The target is sporulation initiation phosphotransferase B from Bacillus subtilis.

Target sequence: MKDVSKNQEENISDTALTNELIHLLGHSRHDWMNKLQLIKGNLSLQKYDRVFEMIEEMVIDAKHESKLSNLKTPHLAFDFLTFNWKTHYMTLEYEVLGEIKDLSAYDQKLAKLMRKLFHLFDQAVSRESENHLTVSLQTDHPDRQLILYLDFHGAFADPSAFDDIRQNGYEDVDIMRFEITSHECLIEIGLD

Starting minibinder sequence: MIIKSIENVRSKKEARQIARRFRYEERDIPSFKEIKEDEEGNFYLIFEKGGKEIIIFLKRKKR

This is the structural model for those sequences.
């Protein structure tokens, strides 16, 4: 015989999850509506070459989103797809260099690694600068299952946030490059 | 000095991807400075290495 209190708690949790999903769909709708308004504005100004370029860039963005969603890494994909809808001190761009690949064995590891790195960047960056992080997933390297490139441009207020990971690494990932200046950072990470 | 020419580049976003891939493949990484666009829509990827300017020319895809 089921506990009525437990059934009510499970129903409330399901409703809360469903409401969160509806909220996320609202963010997605707002994003494509904004892009349509920009296209309409440029059309009204007869900037047809600019409109063509905007549409081509949207197609490129859609291709990378599709590739990301097809790597069989749902936790990583969710974090990337929703990043710019959350409170962060930088804008995220991502791309997949190469073809889709089954990375399911790496999903939890990648999600944990990227959450750590996003946290360190949020600690380190100047909150008065326009900060931009590009994460590139290279799937076509002949010797590695995956290479991650984190390519940051902006300004750092407290780059010492990276001191521990630069000196001690992070778990069993292979940090192949870690180059940082006051305005740029390049991190190259290999996974096998 | 122009060290490489690439054709059929469709947008500034594609030009940025090319610049990133070039940086990732170089072990002695040049600094990426900027993208310049000429009147014909071509792109110049400008890097600096050891005080010297390095340029990759990207020819815009014709319509």
């Amino acid at each position: 015989m089921k506990d009525v209190s437990k059934n009510q708690e499970e129903n409330i949790s399901d409703t809360a999850l469903t409401n969160e999903l509806i909220h996320l769909l609202g963010h997605s709708r707002h994003d494509w509506m904004n892009k349509l308004q920009l296209i309409k504005g440029n059309l009204s100004l007869q900037k047809y070459d600019r409109v063509f370029e905007m549409i081509e860039e949207m197609v490129i963005d859609a291709k990378h989103e599709s590739k990301l969603s097809n790597l069989k890494t749902p936790h990583l994909a969710f974090d990337f797809l929703t990043f710019n809808w959350k409170t962060h001190y930088m804008t995220l761009e991502y791309e997949v260099l190469g073809e889709i690949k089954d990375l399911s064995a790496y999903d939890q590891k990648l999600a944990k690694l990227m959450r750590k790195l996003f946290h360190l960047f949020d600690q380190a960056v100047s909150r008065e600068s326009e900060n931009h992080l590009t994460v590139s997933l290279q799937t076509d390297h002949p010797d590695r299952q995956l290479i991650l490139y984190l390519d940051f441009h902006g300004a750092f207020a407290d780059p010492s946030a990276f001191d521990d990971i630069r000196q001690n690494g992070y778990e069993d990932v292979d940090i192949m490059r870690f180059e940082i200046t006051s305005h740029e950072c390049l991190i190259e990470i290999g996974l096998d | 000095m122009i060290i490489k020419s690439i054709e059929n580049v469709r947008s500034k976003k594609e030009a940025r991807q090319i610049a990133r891939r070039f940086r990732y493949e170089e072990r002695d990484i040049p600094s990426f400075k900027e993208i310049k666009e000429d009147e014909e829509g071509n792109f110049y990827l400008i890097f600096e290495k050891g005080g010297k300017e390095i340029i990759i020319f990207l020819k815009r895809k014709k319509r």

All structures and binding outcomes here are computational predictions, and none has been measured.

Does the binder attach to the target better after the substitutions R20N and R21T? No, it is predicted to attach far less well. In the binder's first helix, R20 forms salt bridges with target E93 and E95 and rests against T134, while R21 pairs with target D140. The variant cannot be placed reliably, so its contacts are unknown. Short, neutral side chains probably cannot replace these charge pairs, though the two effects are not separated. The starting design remains the current lead.

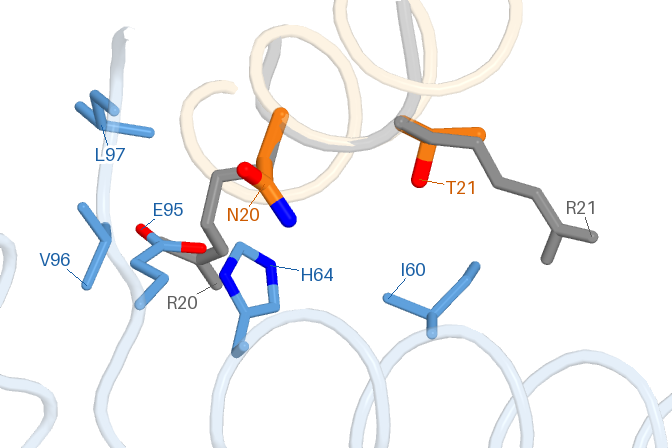
R20N and R21T, with the old binder laid onto the new pose, showing old side chains in gray, new ones in orange and target residues, including E95 and L97, in blue. In every panel, a dashed line is a polar contact in that particular model; the text counts only contacts that most of the models share.

Would you expect Y24R with F32L to improve, impair or maintain binding? It likely improves, and by a large margin. Binder Y24 lies against target L97, Y149 and L186; arginine keeps the Y149 contact and the backbone hydrogen bond to target R177. On the binder's second strand, F32 has no lasting contact, whereas L32 makes a backbone hydrogen bond to target E184. Binder R16 and R23 also gain salt bridges to target E93 and E184, respectively, suggesting that the helix settles better against these acids. Both substitutions enter the current lead.

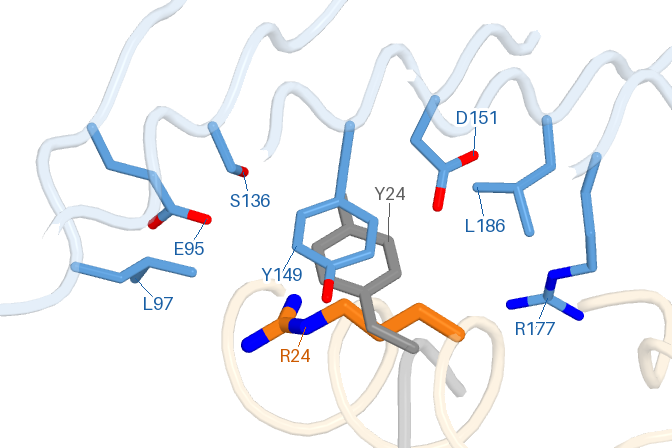
Y24R among target L97, Y149, D151, R177 and L186.

Do R23N and S31Y make this a better or a worse binder? A far worse one, by prediction. Binder R23 bridges target D151 and E184, and binder S31 hydrogen-bonds to that same E184. No dependable bound arrangement emerges for the variant. Asparagine lacks arginine's charge and reach, and tyrosine may be too large for serine's place, so either could be responsible.

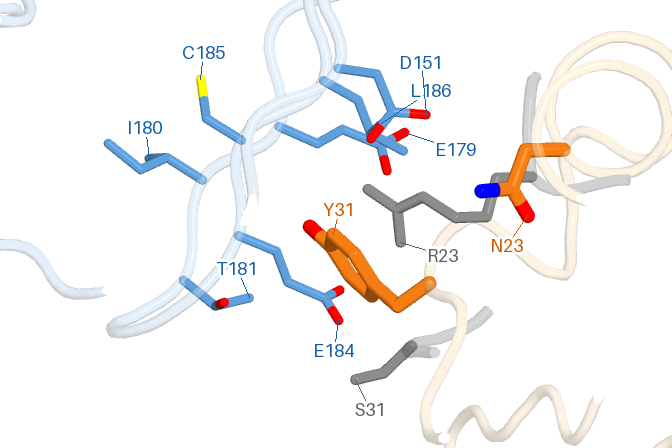
R23N and S31Y near target D151, E179, E184 and L186.

What's the verdict on R10F with Q17M? Slightly unfavourable, with a little less predicted binding. In the loop before the helix, binder R10 touches target E56, and phenylalanine extends that contact to F52 and E53. Binder residue 17 only grazes the target as either glutamine or methionine. Elsewhere, binder E14 loses target I60 and binder I29 loses target R177, which may offset the added packing. The current lead stands.

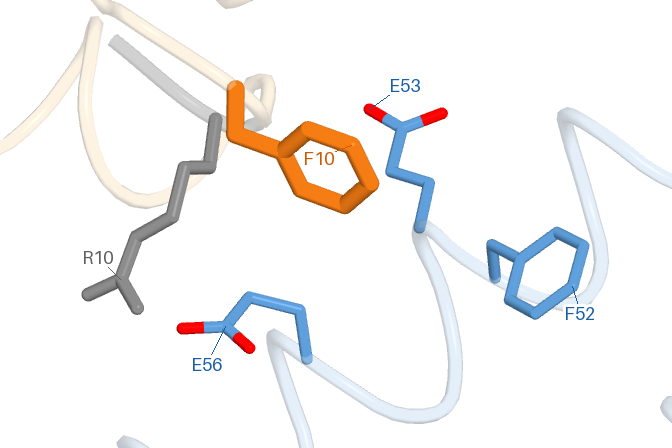
R10F beside target F52, E53 and E56.

After E26S, does the binder hold on better than before? Yes, it is predicted to attach better. This loop residue makes a backbone hydrogen bond to target R177 with either side chain, so the contacts do not explain the gain. One possibility is that shedding a negative charge helps near such an acidic surface. E26S joins the current lead.

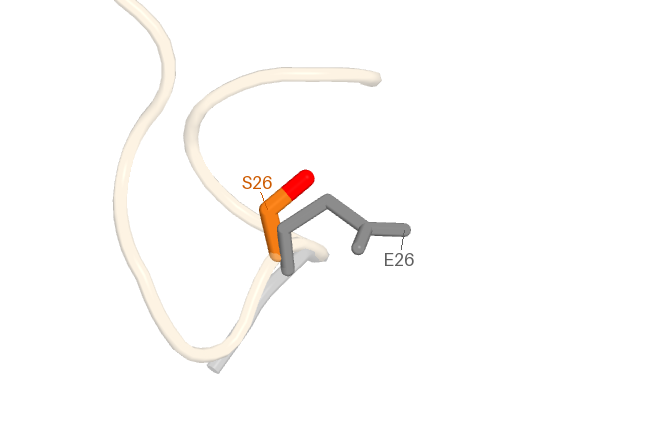
E26S in the binder's loop, with no target residue near enough to draw.

Is L32Q likely to strengthen binding, weaken it or preserve it? It likely preserves it. Glutamine retains the backbone hydrogen bond to target E184 and adds contact with H153. A main-chain bond needs no particular side chain, which may be why this polar replacement is tolerated. The current lead keeps leucine.

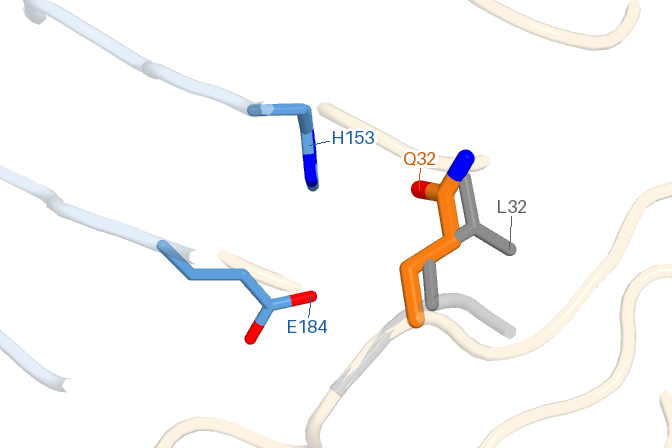
L32Q beside target H153 and E184.

Would you judge the binder better or worse with K12N and F43H? Neither; its computed binding stays comparable. Binder K12 makes backbone hydrogen bonds to target E53 and E57, and asparagine keeps the E53 bond. On the binder's third strand, F43 only brushes target E53, and histidine has no persistent contact. Neither original side chain appears essential, and neither substitution is kept.

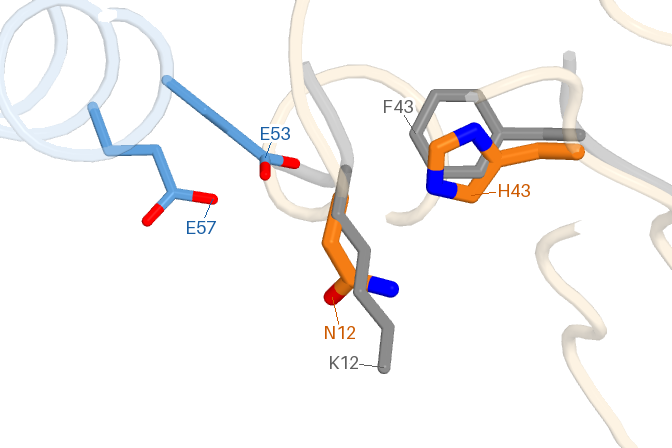
K12N and F43H with target E53 and E57.

How does R24Y fare, restoring the starting tyrosine? Very unfavourably, with far weaker predicted binding. Binder R24 lies against target Y149, while tyrosine also reaches L97, D151 and L186 and hydrogen-bonds to D151. Both keep the backbone bond to target R177. At the helix's other end, however, binder K13 loses its backbone bond to target E57 and its packing against I60 and D61.

This variant isolates position 24 and shows that arginine matters in the current lead, where it stays. Its charge may suit the acidic surroundings, or tyrosine's local fit may come at the expense of the rest of the helix.

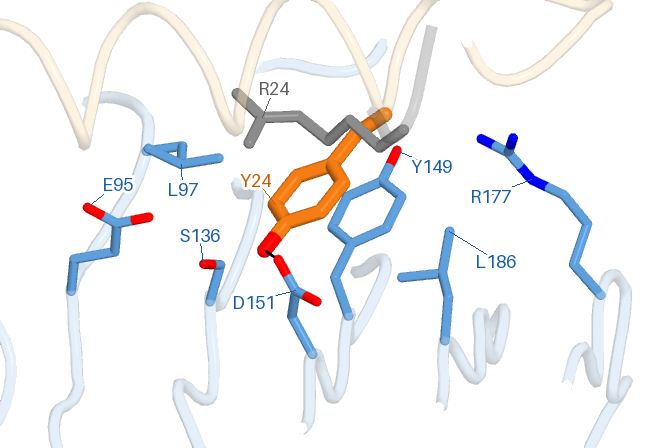
R24Y among target L97, Y149, D151, R177 and L186.

Can you say whether Q17R makes the binder attach better? No, the modelled attachment is about as before. Binder Q17 skims target E95 and L97, and arginine only skims E95, forming no salt bridge. An extra positive charge seems to offer little without a well-placed partner, and Q17 stays.

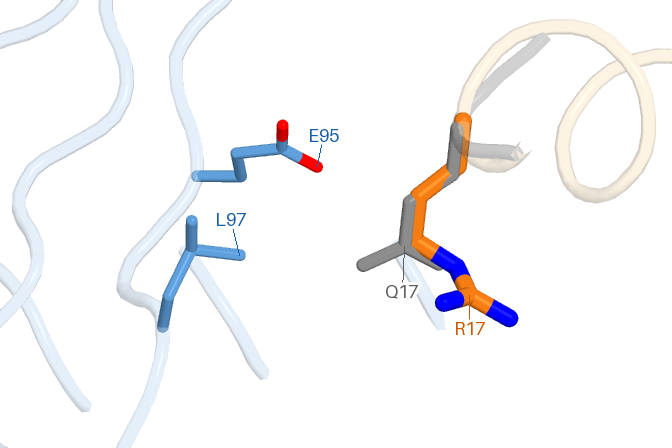
Q17R near target E95 and L97.

What is your estimate for K12R with I29S: improved, impaired or maintained binding? Likely maintained. Binder R12 keeps the backbone bond to target E53 but not to E57. In the loop after the helix, binder I29 rests on target R177, E179 and L186; serine trades this packing for hydrogen bonds to E179. Those bonds may compensate for the lost surface. The current lead is unchanged.

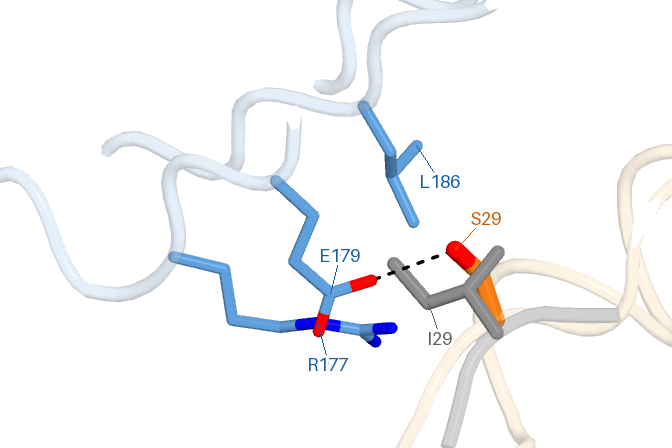
I29S beside target R177, E179 and L186.

Does R27D turn this into a better or a worse binder? Neither; it is predicted to stay comparable. Either side chain at this loop position has only glancing contact with target R177. Reversing the charge might look attractive beside an arginine, but the residue seems too peripheral to benefit. R27 is retained.

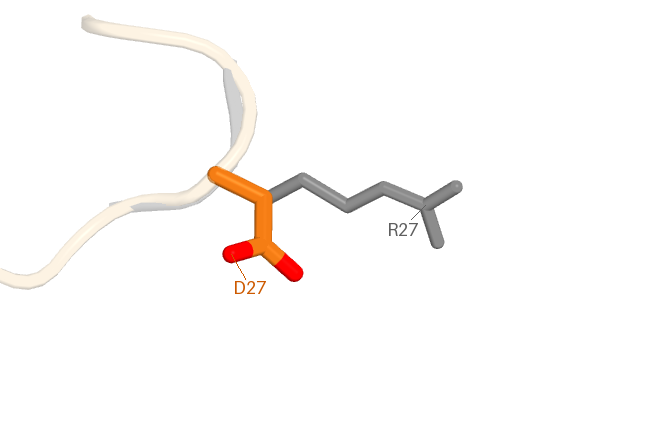
R27D in the binder's loop, with no target residue within drawing distance.

What should we conclude about R10N with I29Y? It is unfavourable, with weaker computed binding. Binder N10 sits more closely against target E56 than R10 does. Binder Y29 keeps isoleucine's contacts with target E179 and L186, exchanges R177 for C185, and hydrogen-bonds to the backbone of C185 and L186. Meanwhile, binder R60 loses its salt bridge to target E53. The lost charge or the bulky ring could outweigh the new bonds, and both substitutions are dropped.

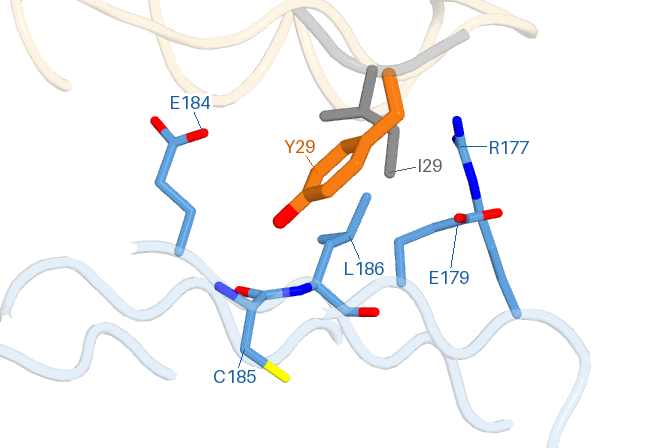
I29Y near target R177, E179, C185 and L186.

With Q17Y and R23K, does the binder attach more firmly? No, it is expected to attach less well. Binder residue 17 remains at the fringe of target E95 and L97, and K23 preserves arginine's salt bridges to target D151 and E184. However, binder R20 loses its bridge to target E93, and binder K13 its packing against target D61. Lysine's compact charged tip may position the helix differently from arginine's broad guanidinium group, although the tyrosine could also contribute. Neither is carried forward.

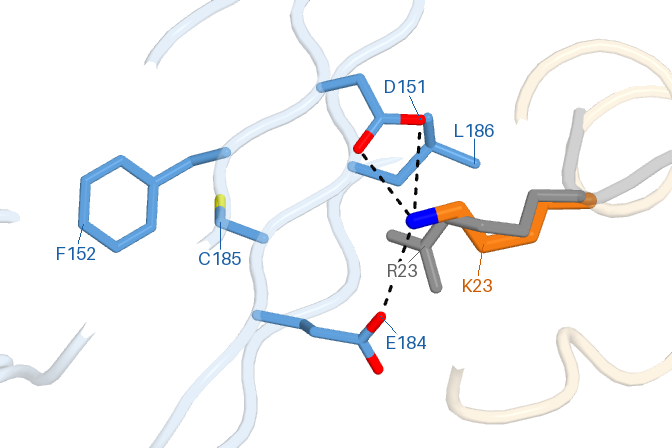
R23K near target D151, E184 and L186.

Will K13R improve, impair or maintain binding? It likely impairs it. Near the start of the helix, binder K13 lies along target E57, I60 and D61, forms salt bridges to D61 and E93, and makes a backbone hydrogen bond to E57. Arginine keeps the bridges but loses that backbone bond and the packing against D61. The charge is unchanged, so shape probably matters here, and lysine stays.

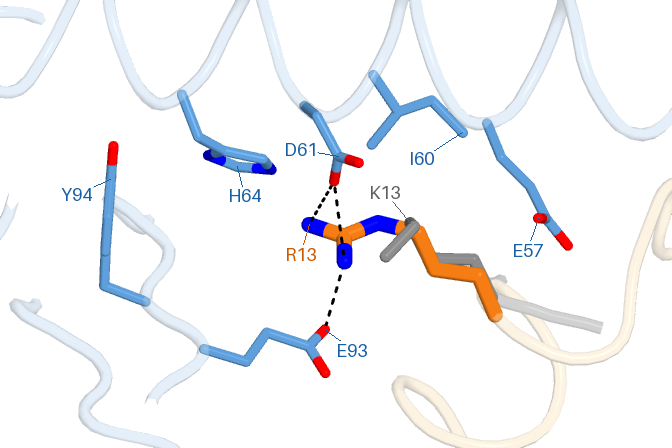
K13R among target E57, I60, D61 and E93.

Is the binder better or worse when R23K comes with R60Y? Worse, according to the prediction. Binder K23 again pairs with target D151 and E184 and now touches L186, but binder R24 loses its backbone bond to target R177. Replacing binder R60 removes a salt bridge to target E53, and tyrosine finds no stable contact. Both variants containing R23K fall behind, which hints at a preference for arginine without isolating it. The current lead holds.

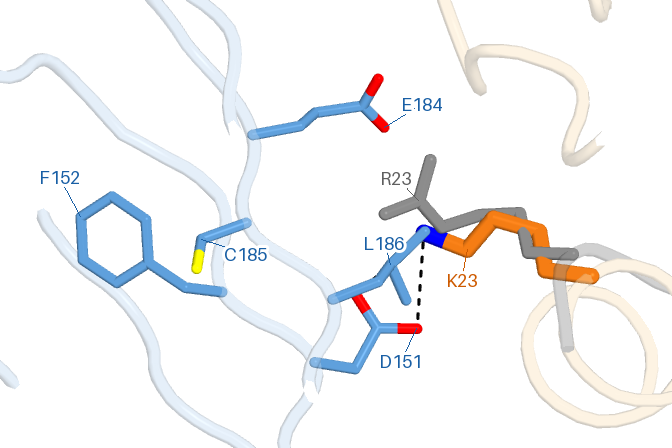
R23K with target D151, F152, E184 and L186.

What's the verdict on S11T with I29V? Favourable: predicted binding improves. Binder T11 lies against target E53 and E57, as serine does, while binder V29 keeps target E179 and L186 but lets go of R177. Binder R10 and R63 gain salt bridges to target E56 and D49, respectively, though these also appear in variants that do not improve. Small changes in size may help the loops fit, but neither substitution can take the credit alone. Both enter the current lead.

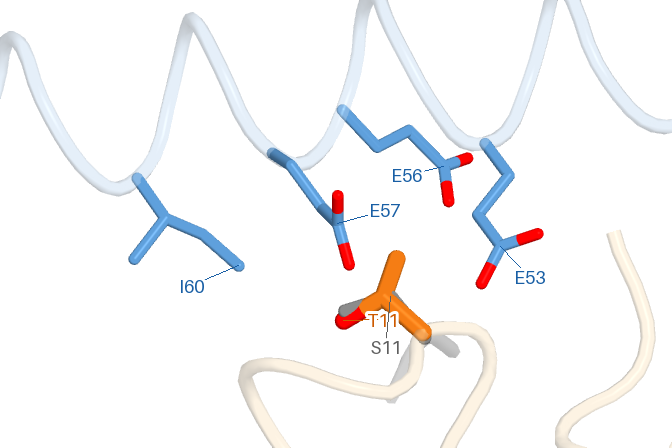
S11T beside target E53, E56, E57 and I60.

Does attachment get better with R27D and V29Q together? No, it is predicted to be far weaker. Binder residue 27 still hardly reaches target R177, and Q29 contacts target E179 and L186 just as valine does. Binder R63 loses its bridge to target D49, but the contacts do little to explain so large a drop. The earlier neutral result for R27D casts suspicion on glutamine or on the combination. Polarity alone is an unlikely cause, since the variant with S29 is tolerated. Neither substitution is kept.

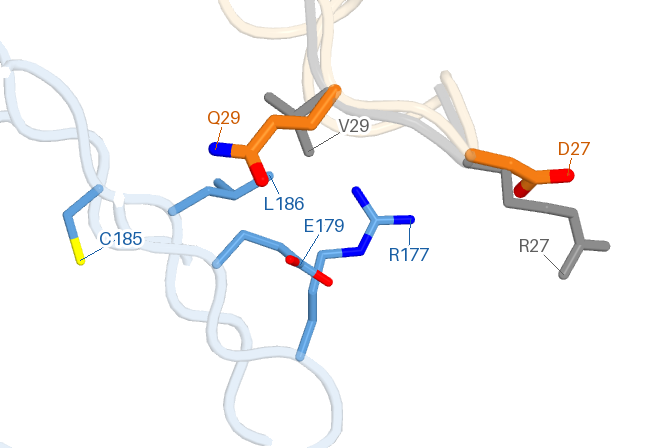
V29Q and R27D with target R177, E179, C185 and L186.

Would you estimate that R23W with P30K helps, harms or maintains binding? It likely harms it greatly. Binder W23 spreads over target Y149, R177, L186 and E188 but gives up arginine's salt bridges to D151 and E184. Binder residue 30 makes only faint contact either way, though removing proline may loosen the loop. Binder K12 and K13 also lose backbone bonds to target E53 and E57, respectively. Aromatic packing may be a poor substitute for the charge pairs, but P30K could share the blame, and both are left out.

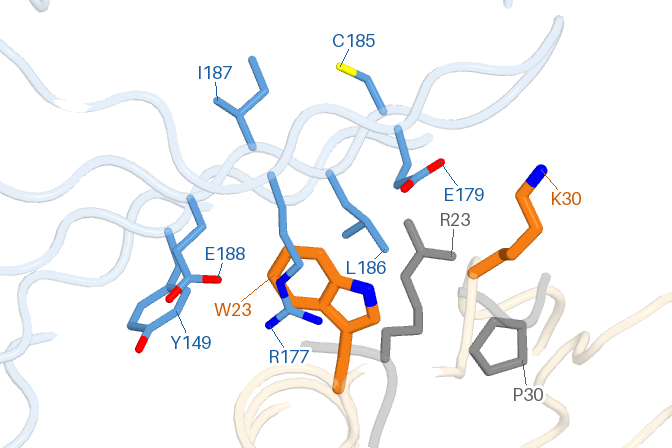
R23W and P30K near target Y149, R177, E179, L186 and E188.

The best design overall carries S11T, Y24R, E26S, I29V and F32L. It is predicted to bind far better than the starting design, with a confidently modelled interface.

Final sequence: MIIKSIENVRTKKEARQIARRFRRESRDVPSLKEIKEDEEGNFYLIFEKGGKEIIIFLKRKKR

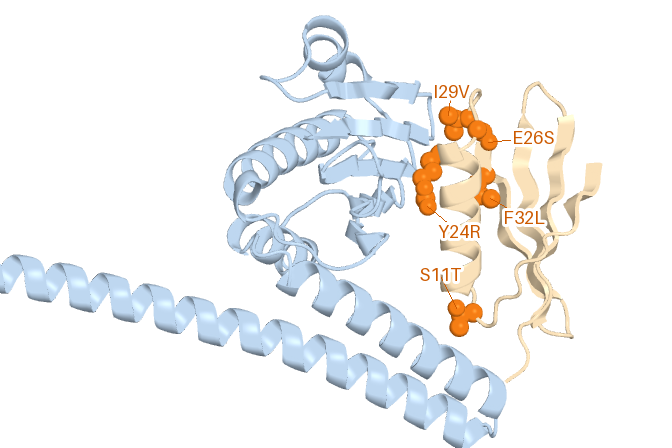
The final complex, with the target in pale blue, the binder in pale orange and side chains that differ from the start as orange spheres.

What, then, does this target want from a binder? The predictions favour a helix with long, positive side chains placed against the target's acids. Binder K13 pairs with target D61 and E93, R16 with target E93, R20 with target E93 and E95, and R23 with target D151 and E184. Single substitutions support lysine over arginine at position 13 and, strongly, arginine over tyrosine at 24. The case for arginine at 20 and 23 rests on contacts and paired substitutions.

Around that helix, the predictions favour compact loop residues: serine over glutamate at binder position 26, and threonine at 11 together with valine at 29. Backbone hydrogen bonds tie binder residues 12 and 13 to the target's E53 and E57 patch, 24 and 26 to target R177, and 32 to target E184. The binder's side chains at 12, 17, 27 and 32 tolerate some change.

The predictions argue against stripping charge from the helix's binding face or assuming that lysine and arginine are interchangeable. They also discourage adding bulk merely to gain contact: variants that introduce aromatic rings at binder positions 10, 23, 24 or 29 all make new local contacts, yet all are expected to bind less well.